# An antibody interface on ribosomal protein uL29

The starting design is an antibody Fv whose loops sit across the helices and N-terminus of uL29, a protein of the large ribosomal subunit.

Target sequence: MTVLHVQEIRDMTPAEREAELDDLKTELLNARAVQAAGGAPENPGRIKELRKAIARIKTIQGEEGDLQENE

Starting design: VH: EVQLVESGGGLVQPGGSLRLSCAASGFSLRFKDIHWVRQAPGKGLEWVAVVRRSRGIINYADSVKGRFTISADTSKNTAYLQMNSLRAEDTAVYYCSRGRPLFPFALAYWGQGTLVTVSS VL: DIQMTQSPSSLSASVGDRVTITCRASQDISDSLAWYQQKPGKAPKLLIYSASTLQSGVPSRFSGSRSGTDFTLTISSLQPEDFATYYCQQSDDDLLTSTFGQGTKVEIK

This is the structural model for those sequences.
């Protein structure tokens, strides 16, 4: 279920990509907290899809030079 | 933090028009699906419309097609619902809502709603 | 159009009871089903999405399951804060459509 397409990520500004990344990381932390509390994941693919989306954004941040915003 | 704030509700006569606003903060609405969901007094929830500005994607419930128009203004980070040819059965609290990351119809974020009353 | 038939329309229960609420889809919707809780005067709150995935911050006494086109919300031990109205919601991410069930009011016995 790929809702956030690569082209949408490329169309984001660096600030928008960072905000989306923060959203997904928060979602991943929450999913891991439920799992660590002894509950079996109801959707075991959910963590995998979150990690894939995070990786995709990080890759595009590198390609677009987001981390090269000089001060 | 993600916030959605609806505005623009009020009293309007049948056949009239009204534009609702959904101001978003804590995220860019351009890359999210923004929904309108309504609830008539004492009744259940009814999904109304969705927009994803980045993909040019729009759809409506059959009950409002041809009368309502959903849109988004990315410069103001605000979605709109233009409601024309209003009827008494359109009387409801109107919520705007946003889905979870990767699950656009899993509506985790809601505004507090704005009341629209259509009455003579 | 996909219709969602939610049952019962209301139920009475005591604190500590196991409560089940069912939604039936008129056709196959895969796992595209969410559950919401709503208290009077408040916006709905997402409980479950993708049929069985618990939303963050929702207590583990809530669970969702699917058998074909039948979907069930279960509250394993009802708490005082769980008296509310519950809605199911189907969606289609390709057609960008959604339908809510008519709701189930859970009342204190």
């Amino acid at each position: 279920m790929t809702v956030l397409h690569v082209q949408e990520i490329r169309d984001m500004t660096p600030a928008e990509r960072e905000a989306e990344l923060d959203d997904l990381k928060t979602e991943l932390l929450n999913a891991r907290a439920v799992q660590a509390a002894g509950g079996a994941p109801e959707n075991p693919g959910r963590i995998k899809e979150l990690r894939k989306a995070i990786a995709r954004i990080k890759t595009i941040q590198g390609e677009e030079g987001d981390l090269q915003e000089n001060e | 933090e993600v916030q959605l704030v609806e505005s623009g509700g009020g009293l309007v006569q049948p056949g009239g028009s009204l534009r609702l606003s959904c101001a978003a903060s804590g995220f860019s609405l351009r890359f999210k699906d923004i929904h309108w969901v309504r609830q008539a007094p004492g009744k259940g929830l009814e999904w109304v419309a969705v927009v994803r500005r980045s993909r040019g994607i729009i759809n409506y419930a059959d009950s409002v097609k041809g009368r309502f128009t959903i849109s988004a203004d990315t410069s103001k980070n605000t979605a709109y619902l233009q409601m024309n040819s209003l009827r008494a059965e359109d009387t409801a609290v109107y919520y705007c809502s946003r889905g979870r990351p990767l699950f656009p119809f899993a509506l985790a974020y809601w505004g507090q709603g704005t009341l629209v009353t259509v009455s003579s | 159009d996909i219709q969602m038939t939610q049952s019962p329309s209301s139920l009475s229960a005591s604190v500590g009871d196991r409560v089940t609420i069912t939604c039936r889809a008129s056709q196959d919707i895969s796992d595209s089903l969410a559950w919401y809780q709503q208290k009077p005067g408040k916006a709905p709150k997402l409980l479950i999405y993708s049929a069985s995935t618990l939303q963050s911050g929702v207590p583990s006494r809530f669970s969702g399951s699917r058998s074909g086109t039948d979907f069930t919300l279960t509250i394993s031990s009802l708490q005082p804060e769980d008296f509310a109205t519950y809605y199911c919601q189907q969606s289609d991410d390709d057609l960008l459509t959604s339908t809510f069930g008519q709701g189930t009011k859970v009342e204190i016995k």

Numbering runs sequentially along each chain. H: and L: mark the binder's heavy and light chains, and unprefixed residues belong to the target. All structures and binding effects here are model predictions, so experiments could show something different.

CDR-H1 and CDR-H2 face an acidic stretch, where H:R30 pairs with E16, H:K32 with E20 and D23, and H:R52 with E8. CDR-H3 lays H:L102 against L24, L50 and A53, while L:Y49 and L:T53 meet R46. Each trial alters the template, meaning the best design so far.

## The base of CDR-H3 and the light-chain loops

Trial 1 is H:R98L, replacing an arginine that only grazes D23. With this substitution, engagement with the target will likely be preserved, and the template stays as it is. The leucine finds no lasting contact, but there was apparently little to lose.

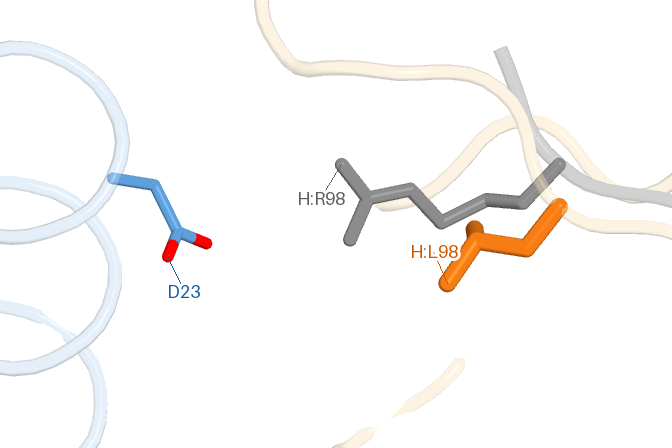
H:R98L near D23, with the old side chain gray, the new one orange and target residues blue. Here and below, any dashes link polar atoms that lie close in one sampled model; the text counts only contacts that most of the models share.

Trial 2 combines L:T53F + L:D93E. The threonine rests on R46, and the aspartate brushes M1. The pair is predicted to benefit binding and becomes the template. L:F53 spreads over E42, N43 and R46, while L:E93 hydrogen-bonds to the backbone of M1 and T2. Both side chains reach farther than before, so either could be responsible.

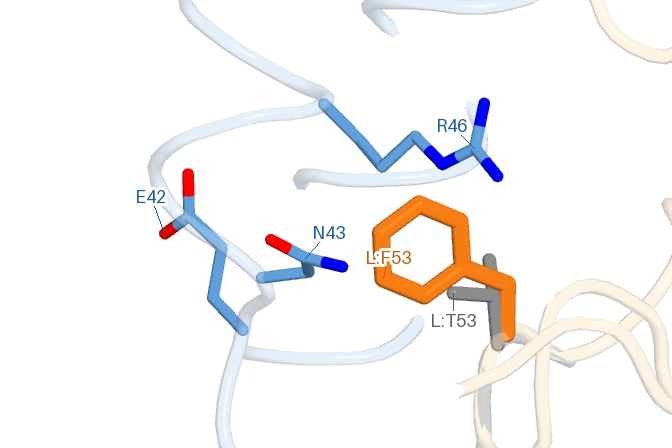
L:T53F with E42, N43 and R46, the old binder laid onto the new pose.

Trial 3, L:S32D, changes a serine with no stable target contact. The modelled complex shows essentially unchanged binding, so the serine stays. The aspartate finds no partner either, and L:F53 slips off E42 without evident cost.

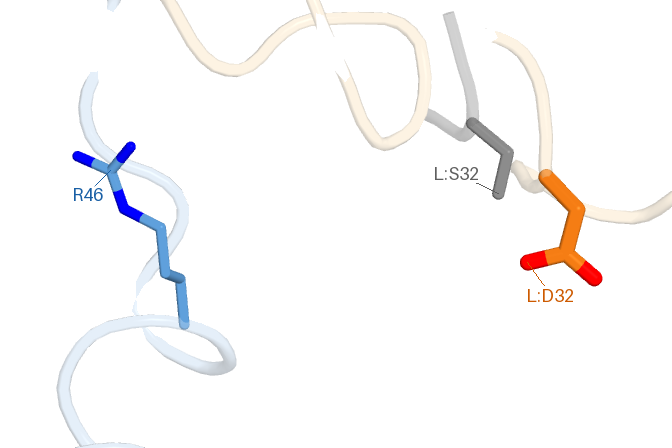
L:S32D and the target's R46.

## CDR-H1 and CDR-H2 on the acidic face

Trial 4 is H:R55G, at an arginine that hydrogen-bonds to H5 and lies against H5 and E8. Predicted affinity falls, and the substitution is dropped. Glycine keeps none of those contacts, and the salt bridge from H:R52 to E8 disappears too. The long side chain may help organize its neighbors.

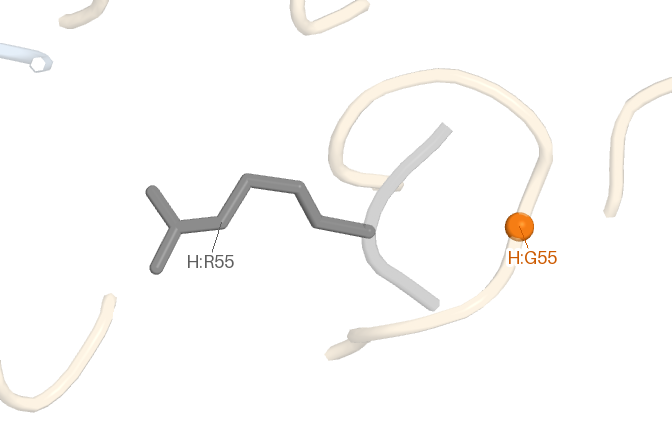
H:R55G, the old binder laid onto the new pose, with no target residue close enough to draw.

Trial 5 tests H:K32N + H:R55Y, replacing the lysine paired with E20 and D23 and the arginine beside H5 and E8. Engagement will likely be severely impaired, so the template stands. The binder cannot be placed reliably, leaving no new contacts to interpret. Removing positive charges from opposite an acidic surface is a plausible cause, though their shares cannot be separated.

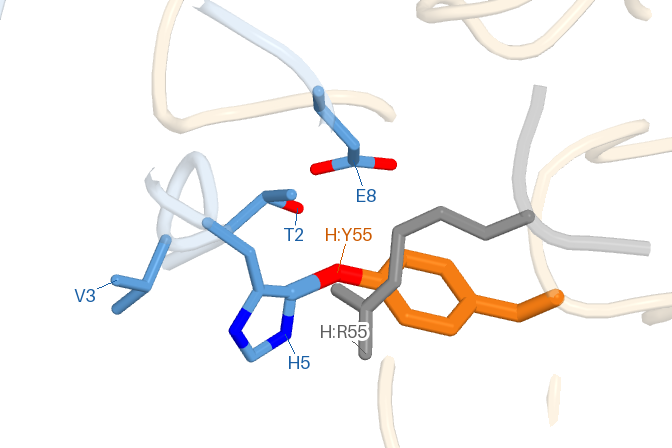
H:R55Y with T2, V3, H5 and E8.

Trial 6, H:R30Y, replaces the arginine that pairs with E16 and hydrogen-bonds to the backbone of D11. It is computed to harm binding and is set aside. Here too the binder's position is uncertain. Tyrosine cannot form a salt bridge, which suggests that the charge helps anchor this loop.

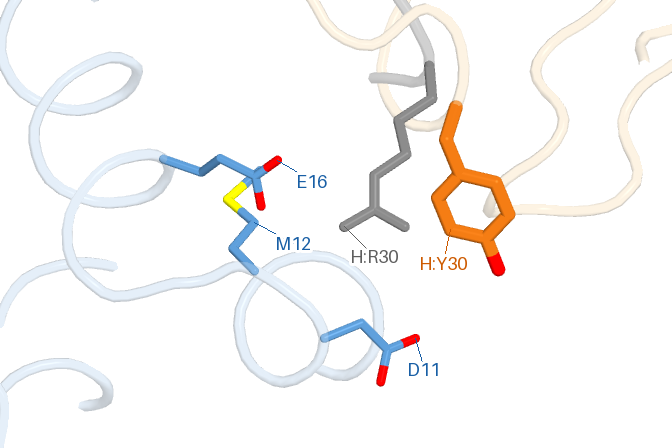
H:R30Y with D11, M12 and E16.

## CDR-H3 between E27 and the N-terminus

Trial 7 makes H:R100N, at an arginine salt-bridged to E27. The complex shows about the same predicted binding, and the template is unchanged. Asparagine only skims E27, while H:F31 regains an earlier contact with D11. This salt bridge seems to bring little net benefit, perhaps because the target's positive R46 is also nearby.

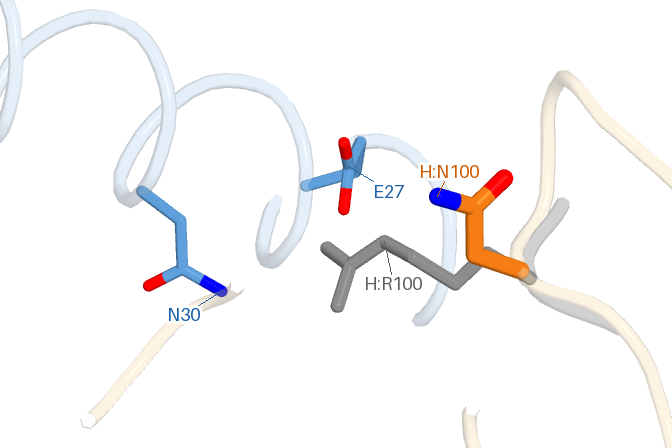
H:R100N with E27 and N30.

Trial 8 replaces the same E27-paired arginine through H:R100L. Expected affinity improves, making this the template. Leucine settles against R46, whose long side chain offers a nonpolar surface as well as a charge. Since asparagine also removed the positive charge without a gain, the added packing is the likelier explanation.

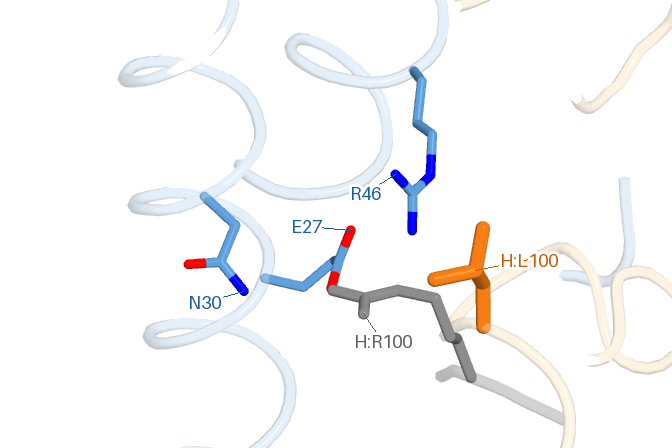
H:R100L with E27, N30 and R46.

Trial 9 is H:P104E, at a proline resting on T2. Engagement will likely be maintained, and the proline is retained. Glutamate lies against T2 as well, so the ring does not appear essential in this template.

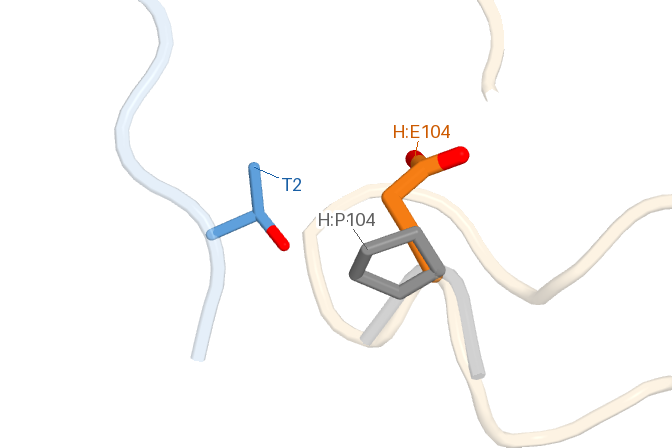
H:P104E beside T2.

Trial 10, H:F103L, changes a phenylalanine touching M1 and R46. It is predicted to be strongly beneficial and is carried forward. Leucine keeps R46 but releases M1. Around it, H:L102 gives up M1 and a backbone hydrogen bond with T2 while picking up L24. L:F53 reaches P41, and L:E93 loses its bond to M1. The smaller side chain may let the loop seat better against the helices.

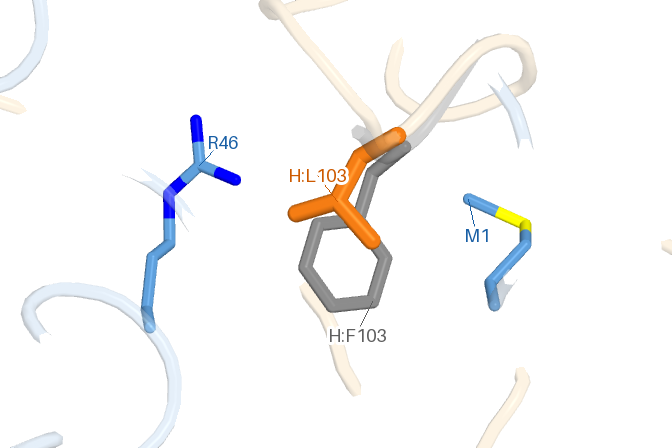
H:F103L with M1 and R46.

## Around the target's N-terminus

Trial 11 joins H:D33Y + L:E93F. The aspartate has no persistent contact, and the glutamate now scarcely reaches M1. The complex shows improved binding in the model and becomes the template. L:F93 covers M1 and V3, H:L102 also meets V3, and H:R55 leaves H5 and bonds to the T2 backbone. Nonpolar packing on the N-terminus is an attractive explanation. H:Y33 makes no steady contact, but removing an acid near an acidic target could also help.

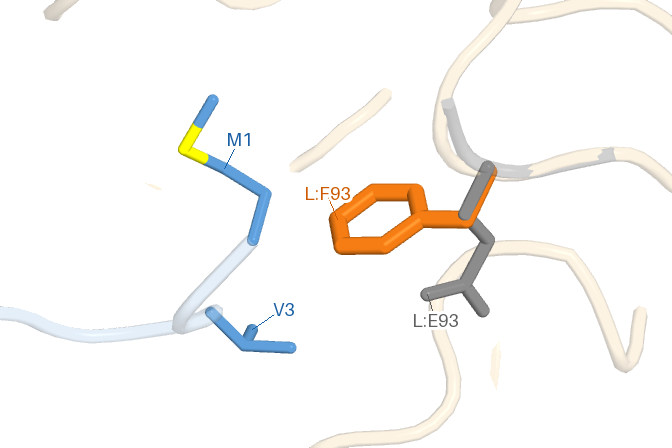
L:E93F with M1 and V3.

Trial 12 tries H:S28H + L:F93V. The serine sits at the fringe of E16 and E20, and the phenylalanine covers M1 and V3. Computed affinity is about level, so neither substitution is kept. Histidine leans on E16, and valine holds only M1. H:R55 loses its links to the V3 backbone and E8's charge, while H:L102 gains A53. Gains and losses may cancel.

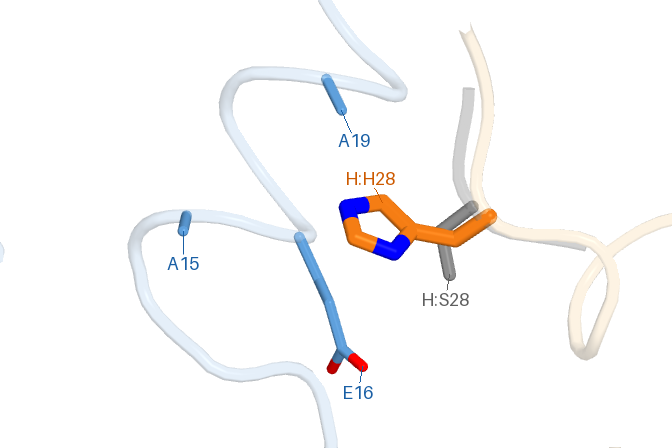
H:S28H with A15, E16 and A19.

Trial 13 pairs H:L102F + L:F93Y. The leucine nestles among V3, L24, E49 and L50, and the phenylalanine lies on M1 and V3. Engagement will likely be much weaker, and both are discarded. H:F102 trades L24 for A53, while L:Y93 and H:P104 both lose V3. A ring may fit poorly between the helices, or the hydroxyl may disturb the N-terminal packing; the trial cannot tell these apart.

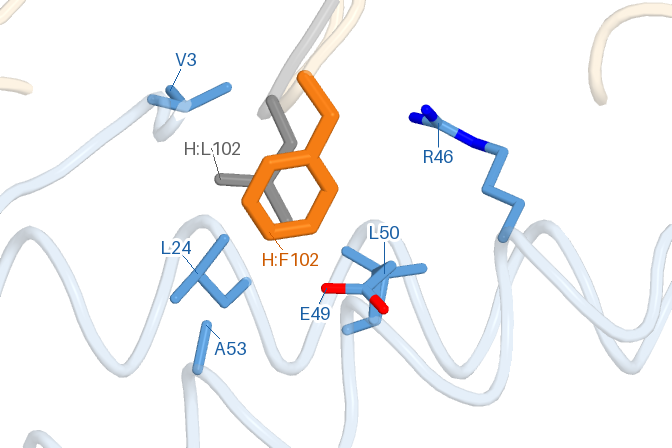
H:L102F with V3, L24, R46, E49, L50 and A53.

## CDR-H3 and its neighboring loops

Trial 14 is H:L100V + L:S56D. In this template the leucine only lightly touches E27 and R46, and the serine rests on N30. The pair is predicted to be detrimental and is not adopted. Valine makes similarly faint contact, while aspartate keeps N30 and adds V34. The contacts do not explain the decline, although extra negative charge may suit this target poorly.

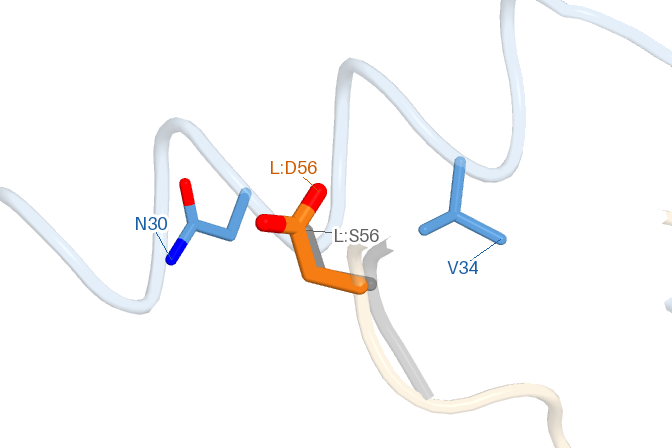
L:S56D with N30 and V34.

Trial 15 applies H:L103P + L:F93E, at the leucine on R46 and the phenylalanine on M1 and V3. The modelled complex shows weaker binding, leaving the template in place. Neither new residue holds a contact. H:P101 also loses D23 and its backbone hydrogen bond to R46, and H:L102 loses V3. Lost packing and a proline-distorted loop could both contribute.

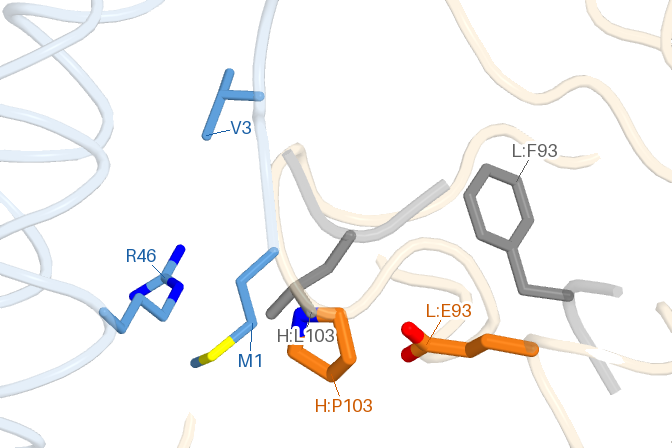
L:F93E + H:L103P with M1, V3 and R46.

Trial 16 combines H:R55A + H:L100D. The arginine now pairs with E8 and bonds to the backbone of T2 and V3, while the leucine borders E27 and R46. Predicted affinity drops sharply, and the pair is rejected. Alanine hardly reaches E8, aspartate puts a like charge beside E27, and H:P101 loses its hold on D23, E27 and R46. Lost anchoring and charge repulsion probably add up.

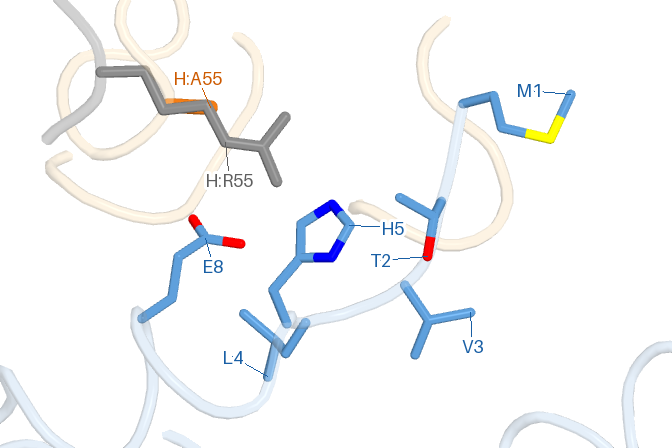
H:R55A with M1, T2, V3, L4, H5 and E8.

Trial 17, H:P104K, replaces the proline, which now sits on V3. Engagement will likely be greatly reduced, so the proline stays. Lysine makes no stable contact, and H:S54 gains packing on E8. Glutamate was tolerated here in an earlier template, so losing the ring may not be the whole story. Losing V3 or misplacing a positive charge could matter.

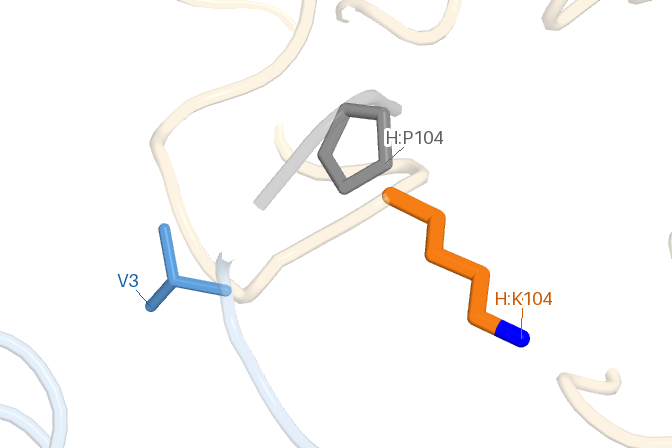
H:P104K beside V3.

## The assembled interface

The best design comes from trial 11 and carries H:D33Y + H:R100L + H:F103L + L:T53F + L:D93F relative to the start. It is predicted to bind far better than the starting design, with a confidently modelled interface.

Final design: VH: EVQLVESGGGLVQPGGSLRLSCAASGFSLRFKYIHWVRQAPGKGLEWVAVVRRSRGIINYADSVKGRFTISADTSKNTAYLQMNSLRAEDTAVYYCSRGLPLLPFALAYWGQGTLVTVSS VL: DIQMTQSPSSLSASVGDRVTITCRASQDISDSLAWYQQKPGKAPKLLIYSASFLQSGVPSRFSGSRSGTDFTLTISSLQPEDFATYYCQQSDFDLLTSTFGQGTKVEIK

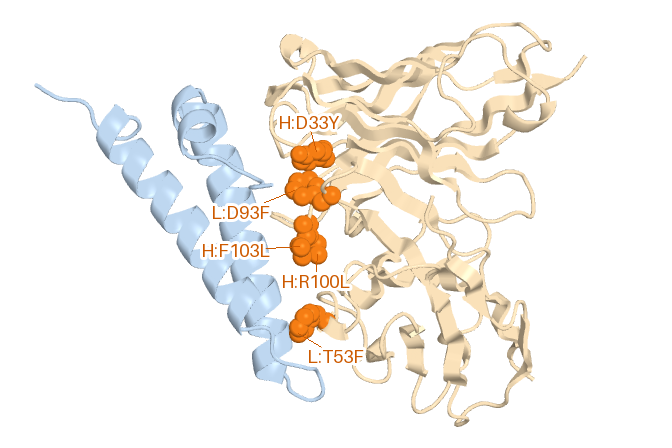
The final complex, with the target pale blue, the binder pale orange and side chains that differ from the start as orange spheres.

On the acidic face, the predictions favor long, positive side chains: H:R30 for E16, H:K32 for E20 and D23, and H:R52 and H:R55 for E8 and the N-terminal backbone. The individual evidence is clearest for H:R30 and H:R55. H:R98 also pairs with D23 in the final model, though it was replaceable early on.

Near R46 and the helices, the predictions favor leucine at H:100 and H:103, alongside H:L102 against L24 and L50 and H:P104 on V3. Phenylalanines at L:53 and L:93 cover the P41–N43 loop and M1 and V3, respectively, although each arrived with another substitution.

The models argue against stripping the arginine from H:30 or H:55, returning to phenylalanine at H:103, or placing lysine at H:104. More tentatively, because they were tested only in pairs, avoid an acid at H:100, an aromatic ring at H:102 and proline at H:103.